# Mutating a nanobody against a Georgenia anti-sigma factor

Target, an anti-sigma regulatory factor (Ser/Thr protein kinase) from Georgenia: MSQNGARDRTVAASAPVRPHLRAARAVGRWQVRSPADLPLLRRAVLAAELRTGAGAREASLDHSRLALVATELATNALKYASGPCVAGISRAAGGWLLEVIDSSPESPPVRCPPEPGRPGGNGLLIIEQLSSRWGWYRATDGVHKHVWAELAD

Starting nanobody: QVKLQQSGGGLVQPGGSLRLSCAASESILDYLSIGWYRQAPGNQRELVATIILDVRTKYADSVKGRFTISRDNAKNTVYLQMNNLEPGDTAVYYCNLSIIDDYFDLEDYWGQGTQVTVSS

Predicted complex (target, then binder):
């Protein structure tokens, strides 16, 4: 069975699962009210990554897995969930935890391969490629959902 | 600790109107969502209307065009204007406020509930 070719369909997410990394405090959190906020989110995540990192190496938007994955998680919420969401990053032992909280607990994250000539739709594939694990779970309040990714150092 | 104090319910005839209020003990400017839910006897609690990050309003299909959610940030209060009420709107109405804490966890606050009864 081909991994992605002839099976281009919306796939219901697997059962909800929580992240393994347990973060202490969020390094940053940002409201994403519309697609116009995505470039701002990307820069803010990069800035927070640089403030937290130990080395003096310069990172750029092209070299930050954290900023790219955060952007793709937020894009998924904007396109396939409630729209507005809040993104956060946390530093944990051995890596980063990225989370997006949206107000559509009934709508699991959508895997949608890109079509030729259509922009977007490949964000979860990028998340799968760049993160060590990812998943989602419903908040206990019955109102919200978390979609998350763990990025190992 | 945010406290939510509700008011404005009561008994009304079909076709009538009510306005529910929910006053928060602290500023509601930095919230993820604030809105109204309702629960009729024997049913699960259901969404009525919610405001998400001050940019998106979501209504249950059964109340669209009849109910309007709004807020007054200076008074830390959210309102539900209910027009053209029907017997099916009879329920206890709860306001909800959800914020995100420093650990990126949700903190949800619920009002005490306000009875709305629509009967002839």
């Amino acid at each position: 069975m081909s991994q992605n070719g002839a099976r281009d369909r919306t796939v219901a997410a697997s059962a909800p699962v929580r992240p393994h990394l347990r973060a202490a405090r969020a390094v940053g959190r940002w409201q994403v009210r519309s697609p116009a906020d995505l470039p701002l989110l990307r820069r803010a995540v990069l800035a927070a990554e640089l403030r937290t990192g130990a080395g003096a190496r310069e990172a750029s938007l092209d070299h930050s897995r954290l900023a790219l994955v955060a952007t793709e998680l937020a894009t998924n919420a904007l396109k396939y969930a409630s729209g507005p969401c809040v993104a956060g990053i946390s530093r944990a032992a051995g890596g980063w935890l990225l989370e997006v909280i949206d107000s559509s607990p009934e709508s699991p994250p959508v895997r949608c391969p890109p079509e030729p000539g259509r922009p977007g739709g490949n964000g979860l594939l990028i998340i799968e490629q760049l993160s060590s694990r990812w998943g989602w779970y419903r908040a206990t309040d019955g109102v919200h959902k978390h979609v998350w990714a763990e990025l190992a150092d | 600790q945010v406290k939510l104090q509700q008011s404005g319910g009561g008994l009304v005839q079909p076709g009538g109107s009510l306005r529910l209020s929910c006053a928060a003990s602290e500023s509601i400017l930095d919230y993820l969502s604030i809105g109204w839910y309702r629960q009729a006897p024997g049913n699960q609690r259901e969404l009525v209307a919610t405001i998400i990050l001050d940019v998106r309003t979501k209504y249950a299909d059964s109340v669209k065009g009849r109910f309007t959610i709004s807020r007054d940030n200076a008074k830390n209060t959210v309102y539900l204007q209910m027009n053209n009420l029907e017997p099916g709107d009879t329920a206890v109405y709860y306001c909800n406020l959800s914020i995100i804490d420093d650990y990126f966890d949700l903190e949800d606050y619920w009002g005490q509930g306000t009875q709305v009864t629509v009967s002839s």

The site spans target strands carrying R29, Q31, V86, E99 and I101, and loops carrying R25, P84, D141 and H144. The nanobody's CDR2 lies against target P84, while CDR3 reaches across the strands. Numbering is sequential along each chain, not by an antibody scheme, and all mutations are in the nanobody. Every structure and binding change here comes from a prediction model, not an experiment.

## Candidate 1: I52V, R56N, I100K

I52 and R56 rest on target P84, and I100 on target V86 and I101. What do these three substitutions do?

Predicted affinity is far lower, and no reliable pose emerges. Lysine may suit that nonpolar patch poorly, though the other mutations could also contribute.

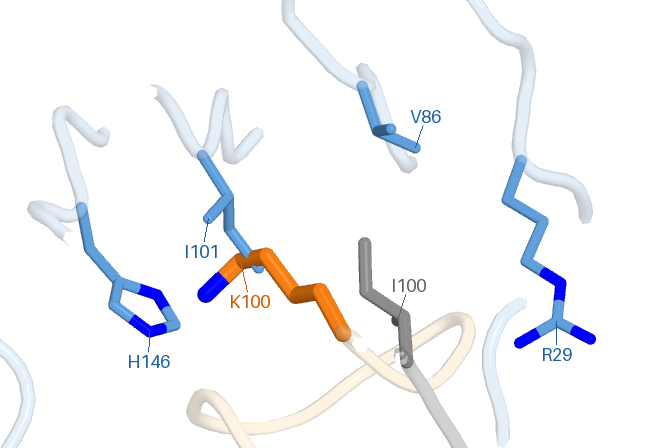
I100K overlaid on the earlier pose near target V86 and I101, with the old side chain gray, the new orange and target residues blue. Each close-up shows one of several predicted models, with close polar atoms joined by dashes; a bond that most other predictions lack is treated as absent in the text.

## Candidate 2: D102E, L106I

D102 forms a salt bridge with target R25, and L106 touches target I101 and H144. How do close chemical relatives fare?

Predicted affinity is essentially unchanged, so the starting design stays. The salt bridge and I106's packing both persist, which probably explains the tie.

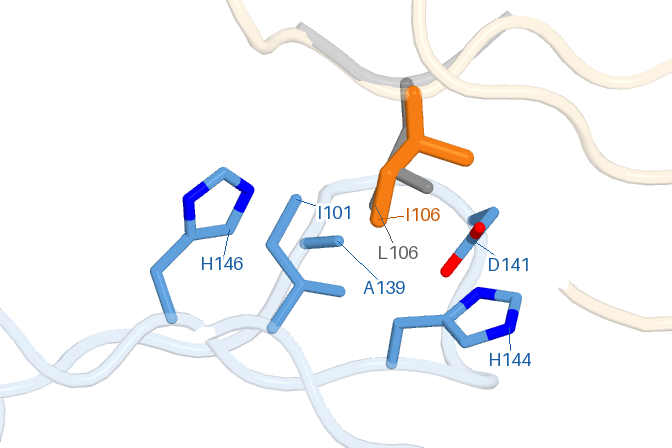
L106I with target I101 and H144.

## Candidate 3: D30Y, L32F

D30 grazes target R29 and Q31, while L32 sits against target I101 and H144. What happens with aromatics here?

Predicted affinity falls sharply. Y30 finds no stable partner, and F32 adds target V86 and D102 to its neighbors. The ring may crowd the interface, or the lost acid may matter.

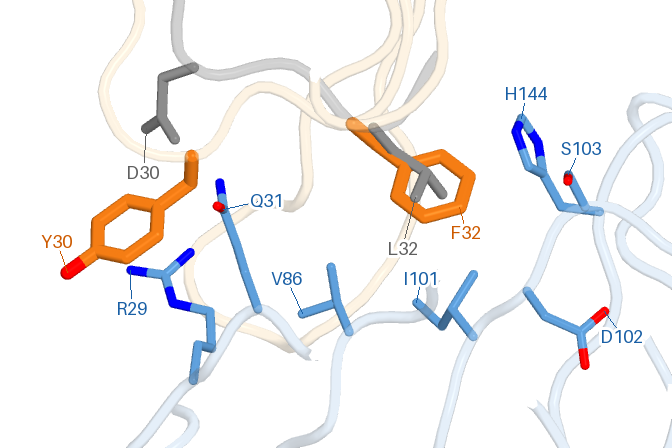
L32F and D30Y with target R29, V86, I101 and H144.

## Candidate 4: I100V, F104M

I100 contacts target R29, V86 and I101, and F104 covers those plus A87, G88 and E99. What follows from changing both hydrophobic shapes?

Predicted affinity is higher, making this the best design so far. Both residues keep the same partners, so the contacts do not explain the gain. Smaller valine and flexible methionine may settle more easily onto the strands.

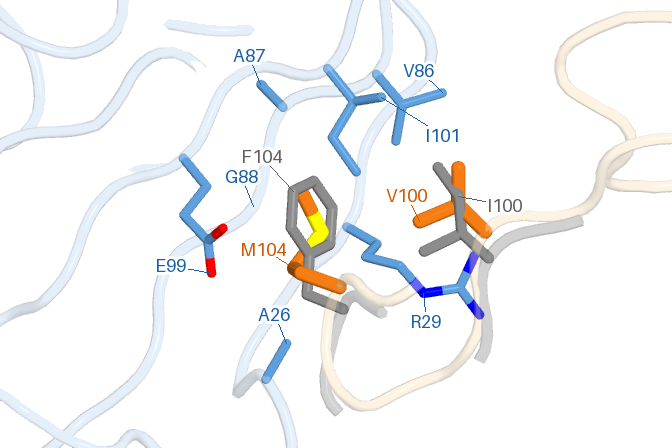
F104M and I100V with target R29, V86, E99 and I101.

## Candidate 5: D102E, L106I

With V100 and M104 in place, D102 touches target R25 and pairs with R29, while L106 still meets target I101 and H144. How does this pair fare now?

This time predicted affinity is lower. I106 keeps its partners, but E102 lacks the salt bridge, and nanobody K58 and D101 lose hydrogen bonds. A substitution's effect apparently depends on its surroundings.

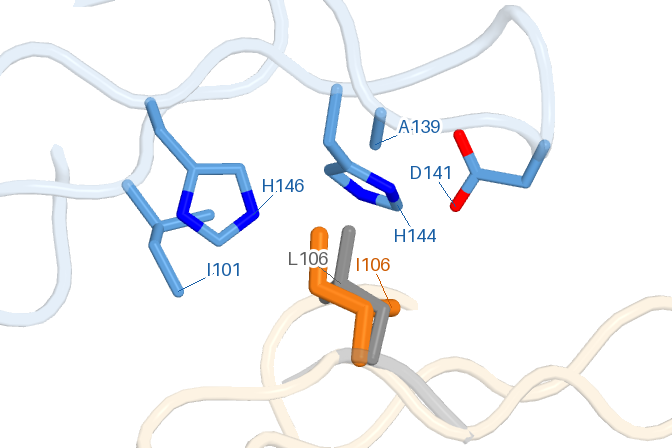
L106I with target I101, D141 and H144.

## Candidate 6: S33T, I52F, M104H

S33 hydrogen-bonds to target H144, I52 touches target P84 and S103, and M104 lies across the strands. What do a methyl group and two rings do?

The result is much lower predicted affinity, without a dependable pose. Phenylalanine may be too bulky or histidine too polar, but their effects cannot be separated.

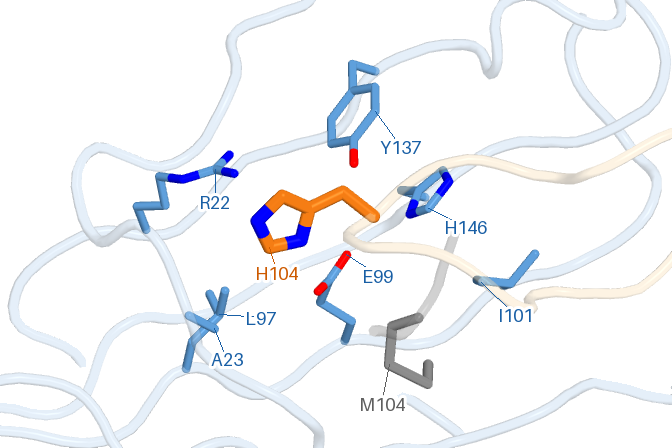
M104H overlaid on the earlier pose near target E99, I101 and H146.

## Candidate 7: D102T, L106Q

D102 pairs with target R29, and L106 packs against target I101 and H144. Can neutral polar residues stand in?

Predicted affinity drops steeply. T102 keeps only a backbone hydrogen bond to target A26. Q106 bonds to target D141 and H146 but leaves I101, so the new bonds seemingly fail to repay the lost packing and charge.

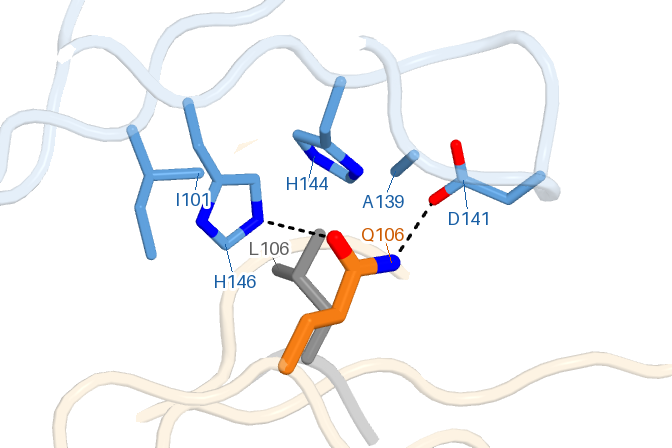
L106Q with target I101, D141, H144 and H146.

## Candidate 8: L53Q, D101S

L53 nestles among target Q31, R33, P84 and C85, and D101 makes a backbone hydrogen bond with target R29. What do glutamine and serine bring?

They give lower predicted affinity. S101 keeps its bond, and Q53 adds bonds to target Q31 and the C85 backbone. These may not offset the cost of stripping water from an amide.

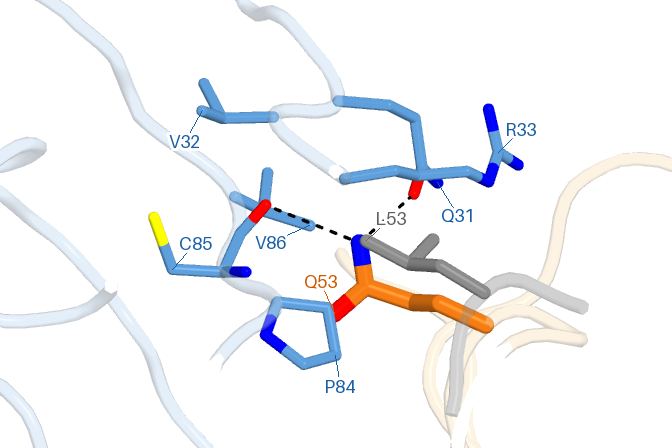
L53Q with target Q31, R33, P84 and C85.

## Candidate 9: L32H, L53Q

L32 leans on target I101 and H144, and L53 on the patch around target P84. What if both turn polar?

Predicted affinity is far lower. H32 bonds to target H144 and Q53 to the target C85 backbone, but nanobody residues 32 and 106 both lose target I101. Weakened nonpolar packing is a plausible cause.

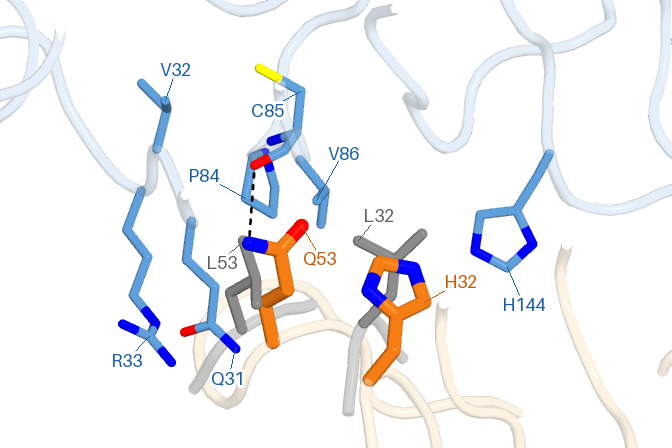
L53Q and L32H with target P84, C85 and H144.

## Candidate 10: D101R, D102E

Both aspartates engage target R29, D101 by a backbone hydrogen bond and D102 by a salt bridge. What happens when one reverses charge and the other lengthens?

Predicted affinity barely moves, and the mutations are not kept. R101 only brushes target R29, and E102 just rests on target A26. Nanobody Y103 shifts onto target A23 and A26, perhaps compensating, so the salt bridge looks dispensable here.

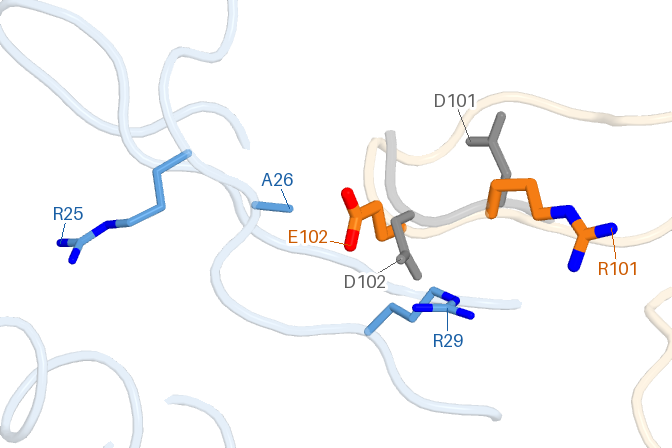
D102E and D101R with target R25, A26 and R29.

## Candidate 11: I52R, L53I, D102S

I52 and L53 share target P84, while D102 contacts target R25, A26 and R29. How does this trio fare?

Predicted affinity is much lower, and the model cannot place the nanobody with confidence. A long, charged arginine may fit badly against proline, although it is not tested alone.

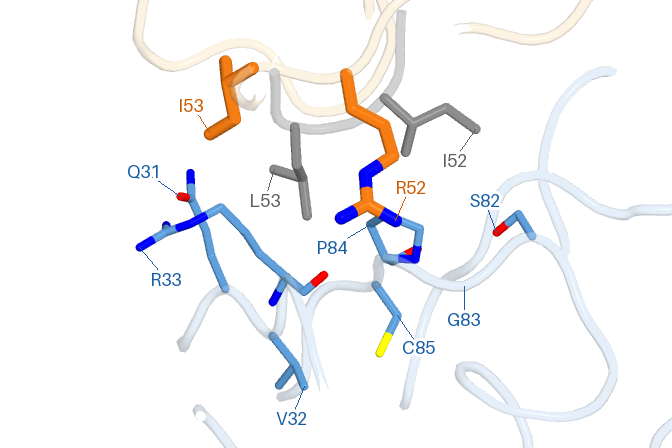
L53I and I52R overlaid on the earlier pose near target R33, P84 and C85.

## Candidate 12: K58H, D102W, L106V

K58 bonds to the target S103 backbone, D102 meets target R25 and R29, and L106 touches target I101 and H144. What do these replacements do?

A large fall in predicted affinity follows. V106 keeps its partners, but H58 has no steady contact and W102 touches only target A26. Nanobody Y103 and M104 also lose the target arginines, suggesting that CDR3 is disturbed.

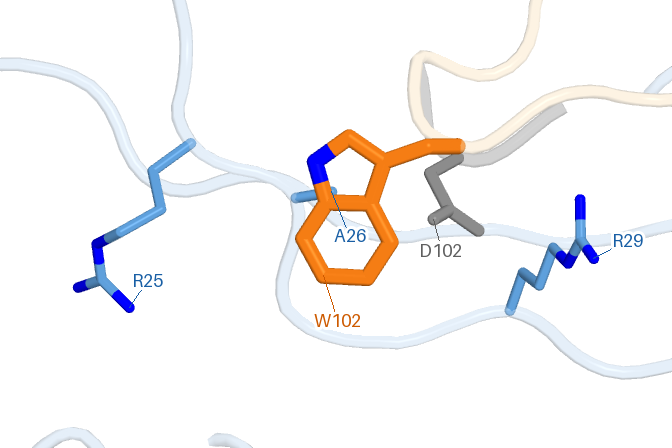
D102W with target R25, A26 and R29.

## Candidate 13: Y31F, V100Y, Y103W

Y31 skims target Q31, V100 sits on target V86 and I101, and Y103 lies against target A24 and R25. What comes of these aromatic substitutions?

Predicted affinity is far lower, with no trustworthy pose. Tyrosine may be too large for valine's place, though the other mutations cannot be cleared.

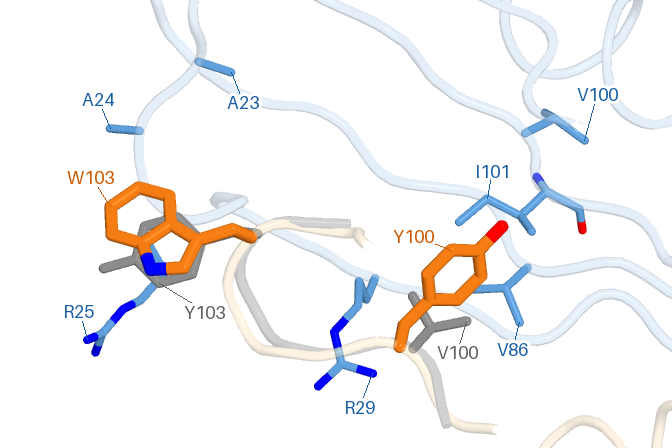
V100Y and Y103W overlaid on the earlier pose near target R25, V86 and I101.

## Candidate 14: L53E, V100Y, L106I

L53 packs against target P84, while V100 and L106 both contact target I101. What does this combination do?

Predicted affinity plunges, and the pose is uncertain. Isoleucine at 106 is tolerated in candidate 2, so suspicion falls on the bulk of Y100 or the charge of E53.

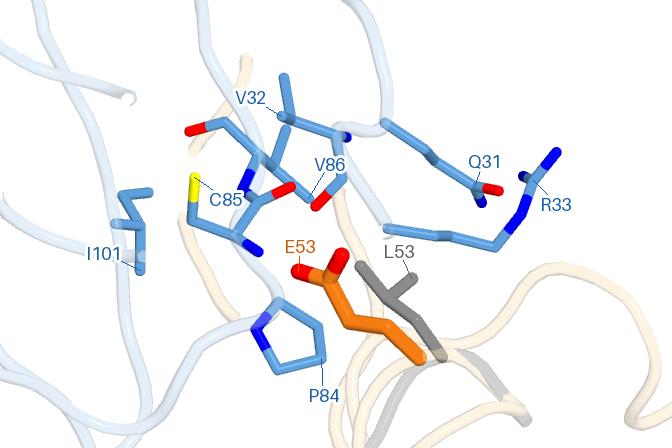
L53E overlaid on the earlier pose near target Q31, R33 and P84.

## Candidate 15: R56D, S98K

R56 touches target P84 and bonds to the target S82 backbone, while S98 hardly reaches target D141 and H144. What does rearranging charges do?

Predicted affinity stays level, so candidate 4 remains the best design so far. K98 forms a salt bridge with target D141, while D56 keeps P84 but loses the hydrogen bond. Gains and losses may cancel.

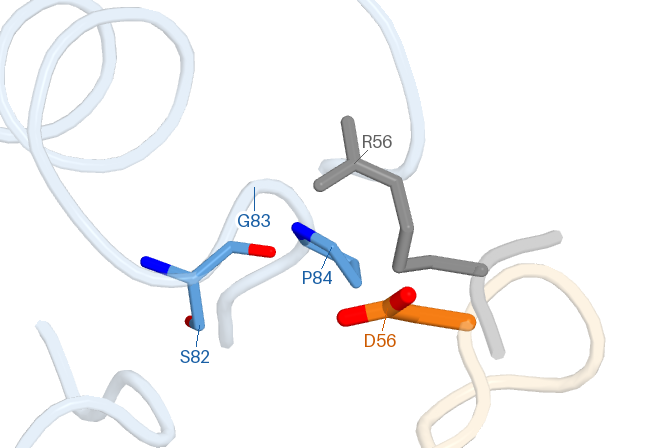
R56D with target S82, G83 and P84.

## Candidate 16: Y31E, L106I, D108H

Y31 grazes target Q31, L106 contacts target I101 and H144, and D108 sits close to the like-charged target D141. How do these three play out?

Predicted affinity is higher, and this becomes the best design so far. E31 makes a backbone hydrogen bond with target Q31, I106 keeps its packing, and H108 hydrogen-bonds to target D141. Relief of charge repulsion is a likely contributor, but no mutation is isolated.

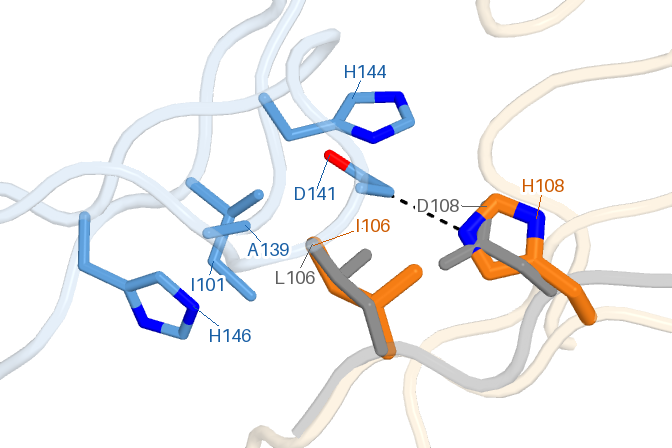
L106I and D108H with target I101, D141 and H144.

## Candidate 17: D54S, S98G, D101E

D54 lightly touches target R33, S98 brushes target H144, and D101 has a backbone hydrogen bond with target R29. What do these modest changes do?

They leave predicted affinity lower. S54 and E101 contact the target as before, and G98 loses touch. Nanobody D30 switches from target R29 to R33, and nanobody E31 and D102 lose backbone bonds, hinting at shifted loops.

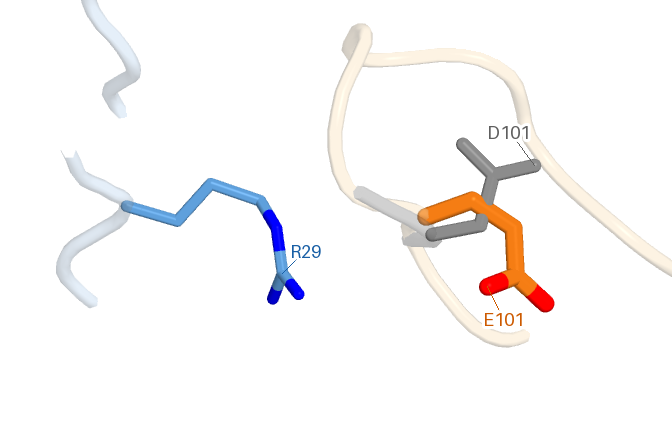
D101E with target R29.

## The final design

Candidate 16 is best overall, carrying Y31E, I100V, F104M, L106I and D108H. Its predicted affinity is far higher than the starting design's, and its interface is modelled with confidence.

Final nanobody: QVKLQQSGGGLVQPGGSLRLSCAASESILDELSIGWYRQAPGNQRELVATIILDVRTKYADSVKGRFTISRDNAKNTVYLQMNNLEPGDTAVYYCNLSIVDDYMDIEHYWGQGTQVTVSS

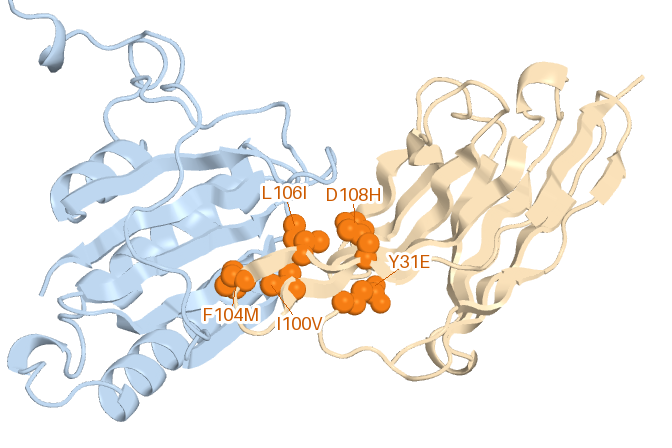
The final complex, target pale blue and nanobody pale orange, with side chains that differ from the start as orange spheres.

## What this target wants

The predictions favor moderately sized nonpolar side chains: nanobody V100 and M104 over target V86 and I101, I106 and L32 beside target H144, and I52 and L53 around target P84. Around that core, they favor hydrogen bonds to target A26, R29 and Q31, with nanobody D30 and D102 near target R29. Opposite target D141, the best design has a hydrogen-bonding histidine at nanobody position 108 in place of an acid.

Candidates with lysine or tyrosine at nanobody position 100, any tested replacement at 52, or polar residues at 32, 53, 104 or 106 all have lower predicted affinity. Because mutations always come in groups, these are patterns to avoid rather than proven individual effects. Extra hydrogen bonds do not appear to compensate for lost nonpolar packing.